Q: What surface of the target, a phage protein, does this minibinder cover?

The target sequence is: MAKLYTRFEVKGKEYELKYGLEAIELIDENGGPFEFVQKAMQGKIGDFVSVIYYALIHTEQGITRKDVEEEIKRQLASEELSFDDVLKFNKAVVLNSFFFQKTVNKLLASMTEEQKKSFESLYE

The starting binder sequence is: SEEEILKLQEEGSREIADEAAELAGMSEEEKEKLFEQLFAASIYYWRKIGLDSLREVKQLIAIFRELALNAVRKGKLEELAIVLRPN

This is the structural model for those sequences.
């Protein structure tokens, strides 16, 4: 069964990954969204903790960065998470964010009204 | 370079088609058709909207991945075809 890379297990429970306003503020304070996206697309393990942690803040479940780090280490050691999975998570989570809005806006500006409607139907 | 961009677009489009086909249970024929649509669209839009860097092309491919996978999840492959065709 294909892994969707839109959910992540922490402390025995699986949560949806998405960036809310607090996560965006933290990213802005820590080098900005452009650098964050570039690092995520490189797939470095050190940056993966941040990608996942920021994507879980919206849950308001008291999940700490340390909780996320420990779970990632566990899944790598148990081979439940591969380095290929890390790349796929980074791509899915970051690209579902508004960080690509400039490129999305360029793309929409080049489309017919019919294409824009179809794009919006799929992208949401 | 242009050669690097084309390689990225081809490899990226193949990866998306493989992932979408796995999710949707597509035949090999359907997967190849999807790959061809994605690859052609990536070249078309790259030139049409004037993306200048490998980074921007990676963003375009990443947007296409999200569209393709969402189209599979929502049963909206016809909408994907509308988005991907040249205009």
């Amino acid at each position: 069964m294909a892994k969707l890379y839109t959910r992540f297990e922490v402390k025995g429970k699986e949560y949806e990954l998405k960036y809310g306003l607090e996560a965006i503020e933290l990213i802005d304070e820590n080098g900005g969204p452009f650098e964050f996206v570039q690092k995520a697309m490189q797939g470095k393990i050190g940056d993966f903790v941040s990608v996942i942690y920021y994507a879980l803040i919206h849950t308001e479940q008291g999940i700490t960065r340390k909780d996320v780090e420990e779970e990632i280490k566990r899944q790598l050691a148990s081979e439940e998470l591969s380095f290929d999975d890390v790349l796929k998570f980074n791509k899915a989570v970051v690209l579902n964010s508004f960080f690509f809005q400039k490129t999305v806006n360029k793309l929409l500006a080049s489309m017919t009204e019919e294409q824009k409607k179809s794009f919006e139907s799929l992208y949401e | 370079s242009e050669e690097e961009i084309l390689k990225l677009q081809e490899e990226g489009s193949r990866e998306i088609a493989d992932e979408a086909a796995e999710l949707a249970g597509m035949s090999e024929e359907e997967k190849e058709k999807l790959f061809e649509q994605l690859f052609a669209a990536s070249i078309y839009y790259w030139r049409k909207i004037g993306l200048d860097s490998l980074r921007e092309v990676k963003q375009l491919i990443a947007i296409f991945r999200e569209l393709a996978l969402n189209a599979v999840r929502k049963g909206k492959l016809e909408e994907l075809a509308i988005v991907l065709r040249p205009n």

A: It covers the helices near the target's C-terminus, where F100, V104, L107, F119, L122 and Y123 form a hydrophobic surface. The binder's third helix lays L60, I63 and L67 across it, with support from the second and fourth helices. All structures and outcomes here are computed predictions, assessed at the interface rather than measured.

Q: Would E66S be considered an affinity-maturing replacement?

A: No, predicted affinity stays flat. The third-helix glutamate rests against target Y123, while serine only grazes Y123 and M41, suggesting that glutamate contributes little. Each variant is compared with the parent sequence, the best design so far, and only improvements carry forward, so E66 stays.

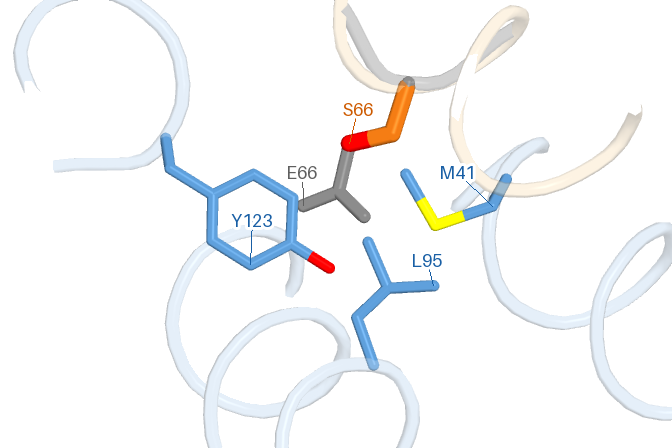
E66S near target M41, L95 and Y123, with the old side chain gray, the new one orange and target residues blue. The close-ups each come from a single predicted structure, whose polar contacts are dashed; the description keeps to bonds found in a majority of the models.

Q: Do E19Q and K48Y together weaken or strengthen binding?

A: They weaken predicted binding. In the binder's second helix, K48 lies against target S110, but tyrosine finds no lasting partner. In the first helix, Q19 only brushes target Q42, where glutamate has no stable contact. Binder Y45 and N87 also lose hydrogen bonds to the target. Disruption around position 48 is a plausible cause, though neither replacement is tested alone.

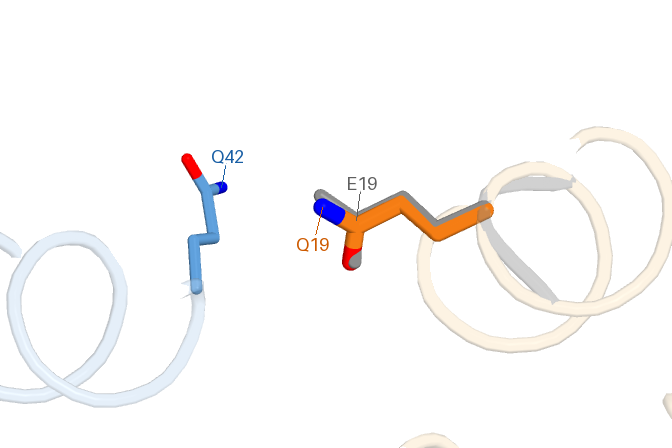
E19Q beside target Q42.

Q: Does E66Y improve complementarity at the interface?

A: Yes, modelled binding improves, and E66Y enters the parent sequence. Tyrosine keeps the contact with target Y123 and also reaches target M41, L87 and K91, although some hydrogen bonds disappear elsewhere. Its broad ring probably fills space that both glutamate and serine leave open.

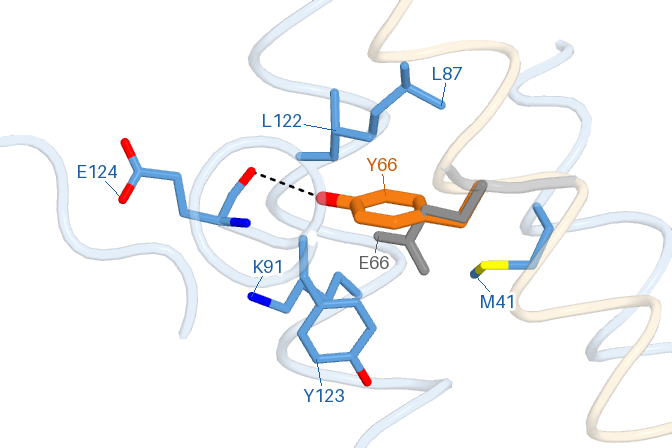
E66Y among target M41, L87, K91 and Y123.

Q: Would E19S count as affinity maturation?

A: No, computed affinity is level. The first-helix glutamate now skims target Q42, and serine gives up that marginal contact. Binder Y66 picks up target L95 without an evident benefit.

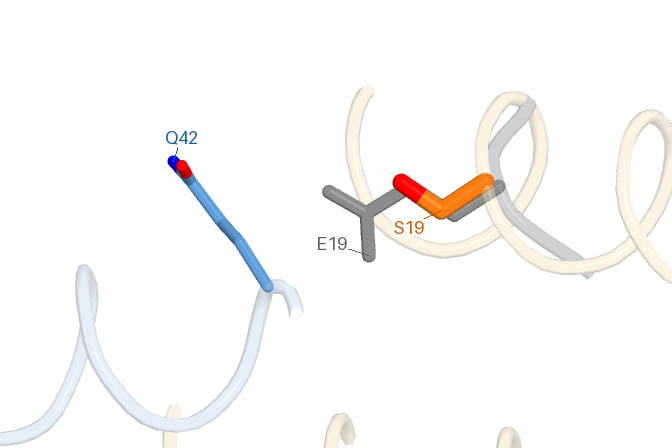
E19S beside target Q42.

Q: Does E10K weaken or strengthen binding?

A: Neither; predicted binding is steady. This first-helix position has no lasting target contact with either side chain, which probably explains why reversing its charge matters so little.

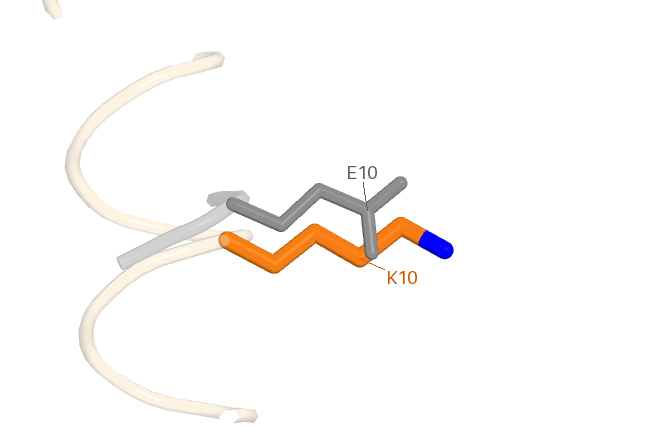
E10K, with no target residue close enough to be drawn.

Q: Does E11K improve the fit to the target?

A: No, modelled binding is unchanged. Neither glutamate nor lysine engages the target from this neighbouring position. Elsewhere, binder R65 gains a hydrogen bond to target Q38, while binder Y66 loses touch with target L87.

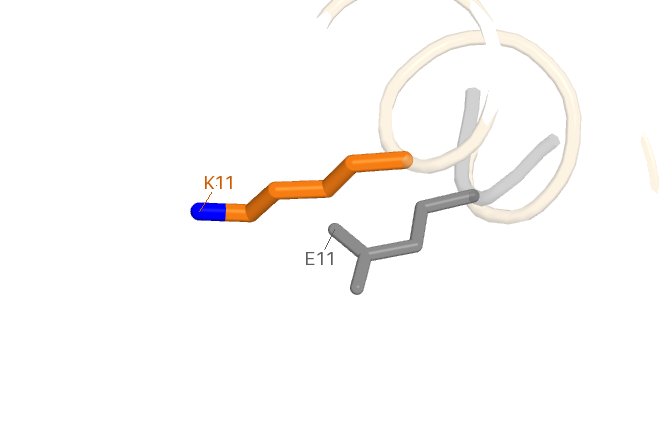
E11K, with no target residue near enough to show.

Q: Would R55M mature affinity?

A: No, expected affinity stays flat. Arginine and methionine both lean on target F34 from the third helix, so a long side chain seems able to make this contact with or without a charge.

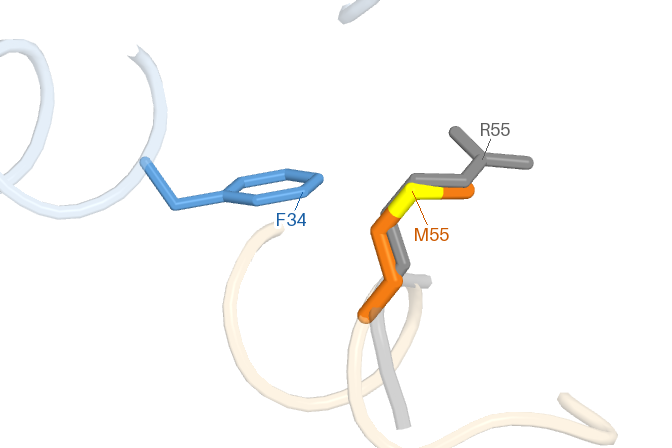
R55M beside target F34.

Q: Does pairing R55Y with R85H weaken or strengthen binding?

A: Neither; computed binding holds steady. At binder position 55, tyrosine trades contact with target F34 for a hydrogen bond to the backbone of target F98. In the binder's tail, position 85 keeps its hydrogen bond to target Q115, presumably because that bond uses the binder's backbone.

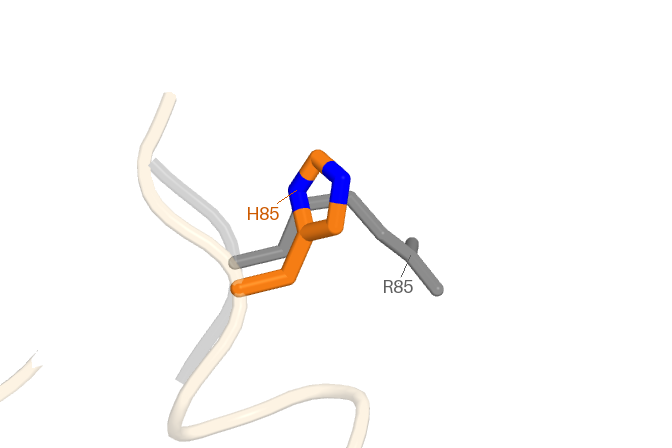
R85H, with no target residue close enough to be drawn.

Q: Does R65L improve complementarity with the target?

A: Yes, predicted binding improves, and R65L is carried forward. Arginine at this third-helix position contacts target M41, whereas leucine settles against target F34, V37 and Q38. The binder's first helix joins in: E15 and I16 meet target F34 as binder R55 leaves it, and E15 hydrogen-bonds to target Q38. A compact hydrophobic side chain likely suits this largely nonpolar patch better than a long, charged one.

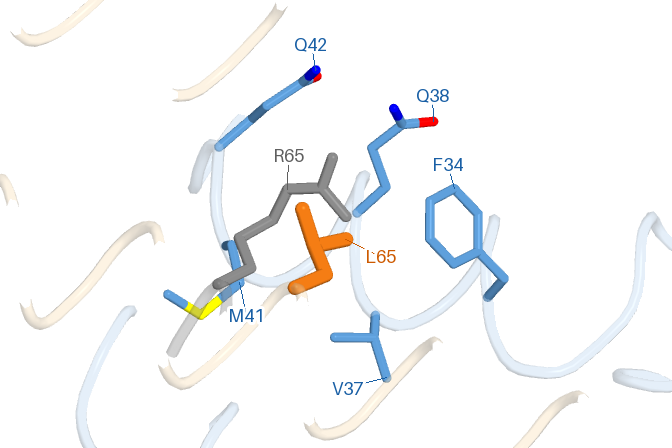
R65L near target F34, V37, Q38, M41 and Q42.

Q: Would Q9L with L65R be an affinity-maturing change?

A: No, it erodes predicted affinity. Position 9, in the first helix, makes no stable target contact either way. Arginine at 65 hydrogen-bonds to target Q38 and meets M41 and Q42, but abandons F34 and V37, and binder E15 and I16 lose their hold too. Since this undoes a replacement that helps on its own, L65R is the likely cause.

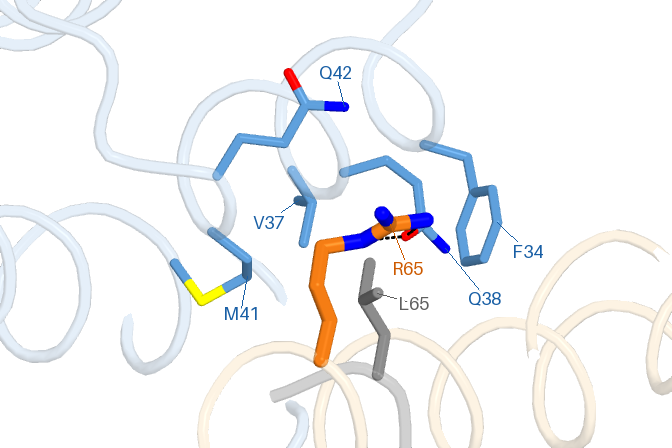
L65R near target F34, V37, Q38, M41 and Q42.

Q: Do R55D and L60I together weaken or strengthen binding?

A: They weaken it in the predictions. Both sit in the third helix. In the current parent sequence, R55 forms a salt bridge with target D28; aspartate loses it and only grazes target F34. I60 retains leucine's contact with target L107 and adds T103, while binder E15 and I16 disengage. Uncharged residues at 55 are tolerated in earlier variants, so repulsion from target D28 is plausible, but isoleucine's different branching could also be responsible.

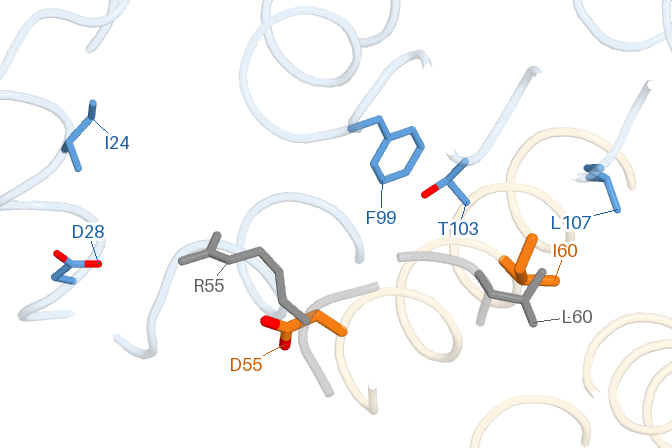
L60I and R55D with target I24, D28, F99, T103 and L107.

Q: Does V83F make the interface more complementary?

A: No, computed binding is unchanged. In the fourth helix, valine touches target S118 and F119, while phenylalanine touches M111 and F119. Binder Y45, I63 and E79 lose some packing, so the larger ring may simply displace its neighbours.

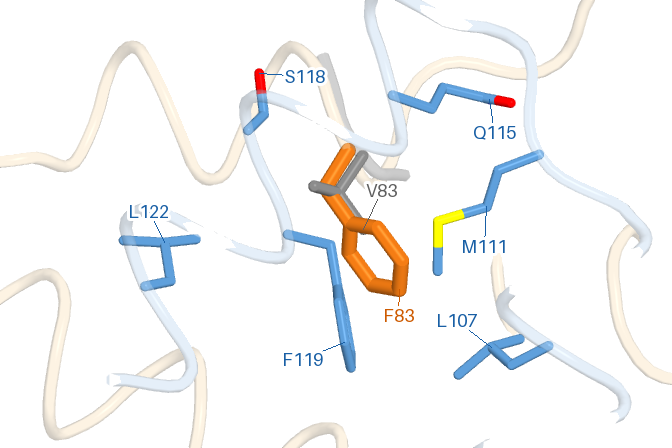
V83F among target L107, M111, Q115, S118, F119 and L122.

Q: Would N87D be considered affinity-maturing?

A: No, modelled affinity stays flat. The binder's terminal asparagine only brushes target T112 and Q115, and aspartate holds no lasting contact, so there appears to be little to lose.

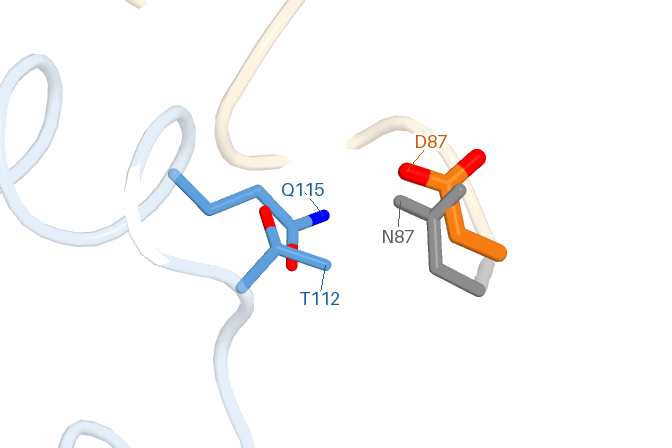
N87D near target T112 and Q115.

Q: Does Y45R weaken or strengthen binding?

A: Neither; binding is expected to hold steady. From the second helix, arginine preserves tyrosine's contact with target L107 and hydrogen bond to Q115, but exchanges packing against M111 for hydrogen bonds to S110. Binder R85 also loses its salt bridge with target E114. The gains and losses may cancel.

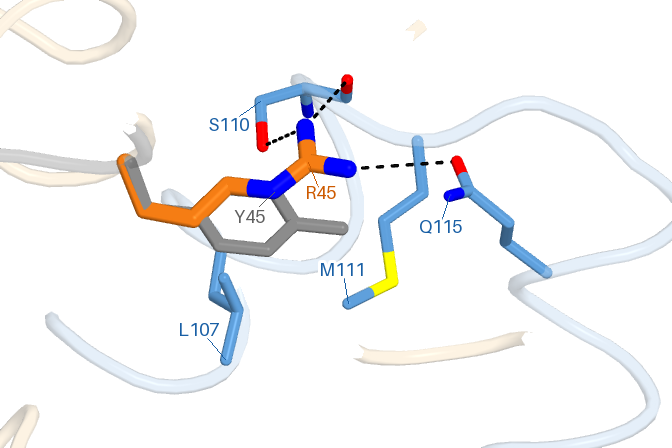
Y45R near target L107, S110, M111 and Q115.

Q: Do G12R and L67V together improve complementarity?

A: Yes, predicted binding improves, and both join the parent sequence. Glycine in the first helix scarcely reaches target F34, whereas arginine lies against that ring and forms a salt bridge with target E35. In the third helix, valine keeps leucine's contacts with target F119, L122 and Y123. The arginine's new contacts offer an explanation, but this variant cannot assign credit to either replacement.

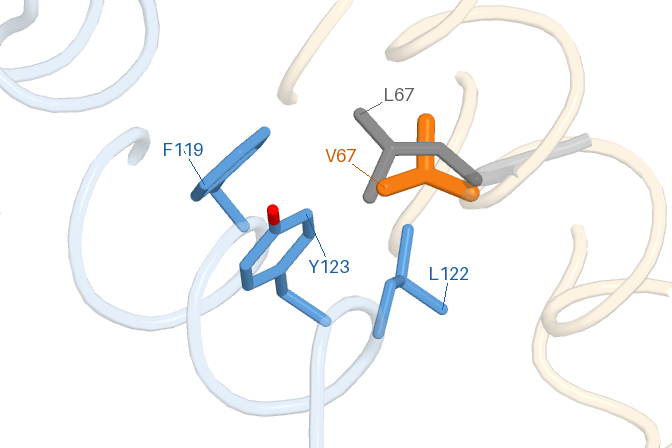
L67V beside target F119, L122 and Y123.

Q: Would Q59T count as an affinity-maturing replacement?

A: Yes, it matures computed affinity and is carried forward. Threonine in the third helix retains contact with target F100 and T103, though it gives up glutamine's contact with P33 and hydrogen bond to T103. Binder R55 now meets target I24, and binder I63 meets target Y123. The shorter side chain may let the helix seat more snugly.

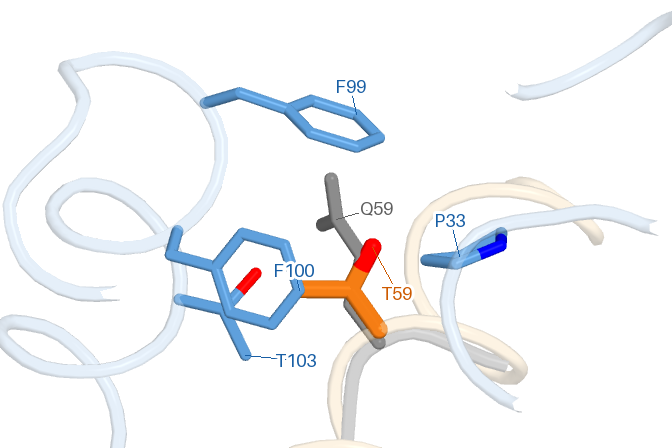
Q59T near target P33, F99, F100 and T103.

Q: Does T59A weaken or strengthen binding?

A: It weakens modelled binding, so T59 stays. Alanine still touches target F100 but no longer reaches T103. Binder L60 takes up that contact and binder E56 gains a salt bridge with target K102, apparently without compensating. Taken with glutamine's result, this suggests that the site prefers an intermediate size.

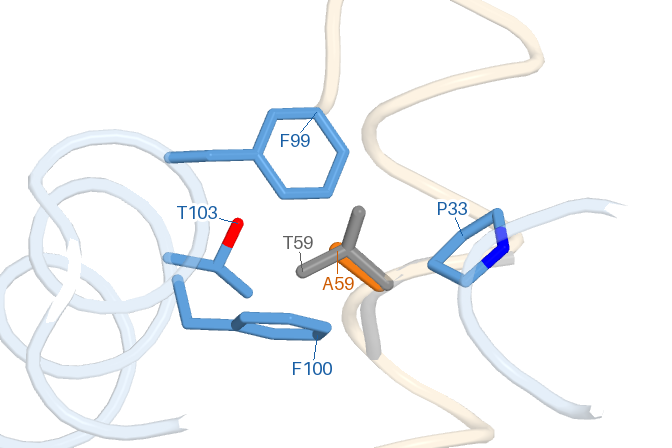
T59A near target P33, F99, F100 and T103.

Q: Does R12K improve the fit at the interface?

A: No, predicted binding is unchanged. Lysine reproduces arginine's contact with target F34 and salt bridge with E35, so either long, positive side chain seems to serve at this first-helix position.

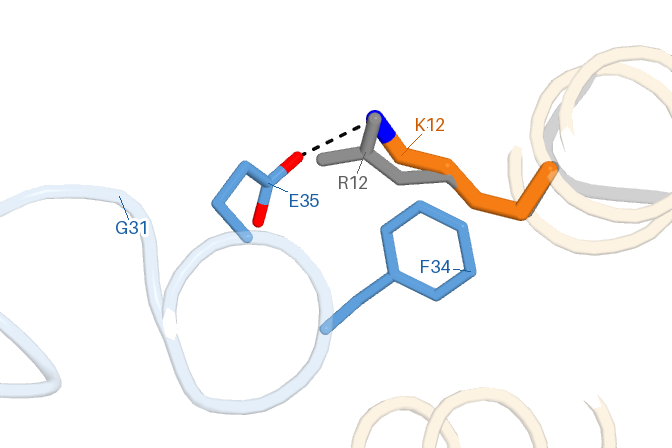
R12K near target G31, F34 and E35.

Q: Would K76Q mature affinity?

A: No, expected affinity stays level. From the loop before the fourth helix, both lysine and glutamine hydrogen-bond to target S121 and rest against L122, suggesting that the charge is dispensable.

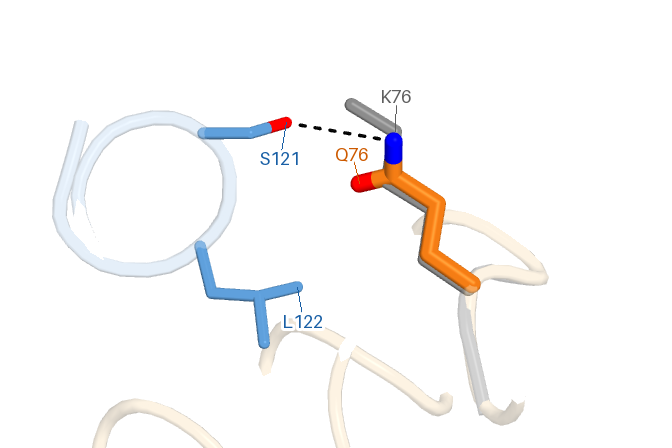
K76Q beside target S121 and L122.

Q: Which design comes out best overall?

A: The one carrying G12R, Q59T, R65L, E66Y and L67V. It is predicted to bind far better than the starting design, and its interface is modelled with confidence.

Its sequence is: SEEEILKLQEERSREIADEAAELAGMSEEEKEKLFEQLFAASIYYWRKIGLDSLREVKTLIAIFLYVALNAVRKGKLEELAIVLRPN

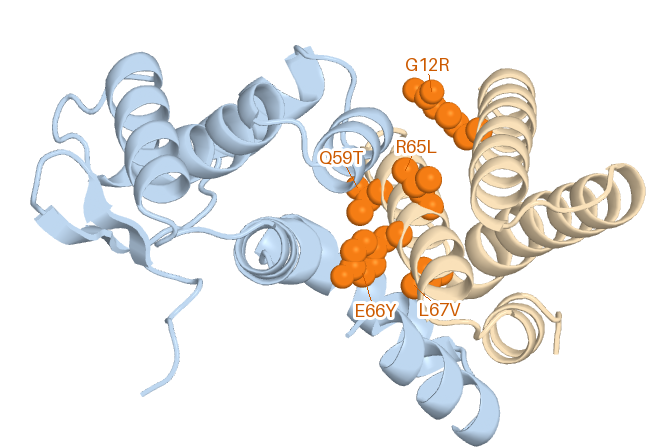
The whole final complex, with the target pale blue, the binder pale orange and side chains that differ from the start as orange spheres.

Q: What does this target want from a binder?

A: The predictions favor a largely hydrophobic third helix that spans the target's C-terminal helices and its patch around F34. Binder L60, I63 and V67 supply aliphatic contacts along target L107, F119, L122 and Y123, supported by binder Y45, I49, I82 and V83. The clearest preferences are tyrosine at 66, reaching target M41 and K91; leucine at 65, against target F34 and V37; and a compact threonine at 59, against target F100 and T103. A long, positive side chain at 12 complements target F34 and E35, although its benefit appears only alongside L67V.

The predictions argue against alanine at 59, a return to arginine at 65, and the pairs E19Q with K48Y and R55D with L60I. They show no gain from reversing charges away from the interface, adding bulk at binder position 83, or exchanging polar residues at its edge in positions 76 and 87.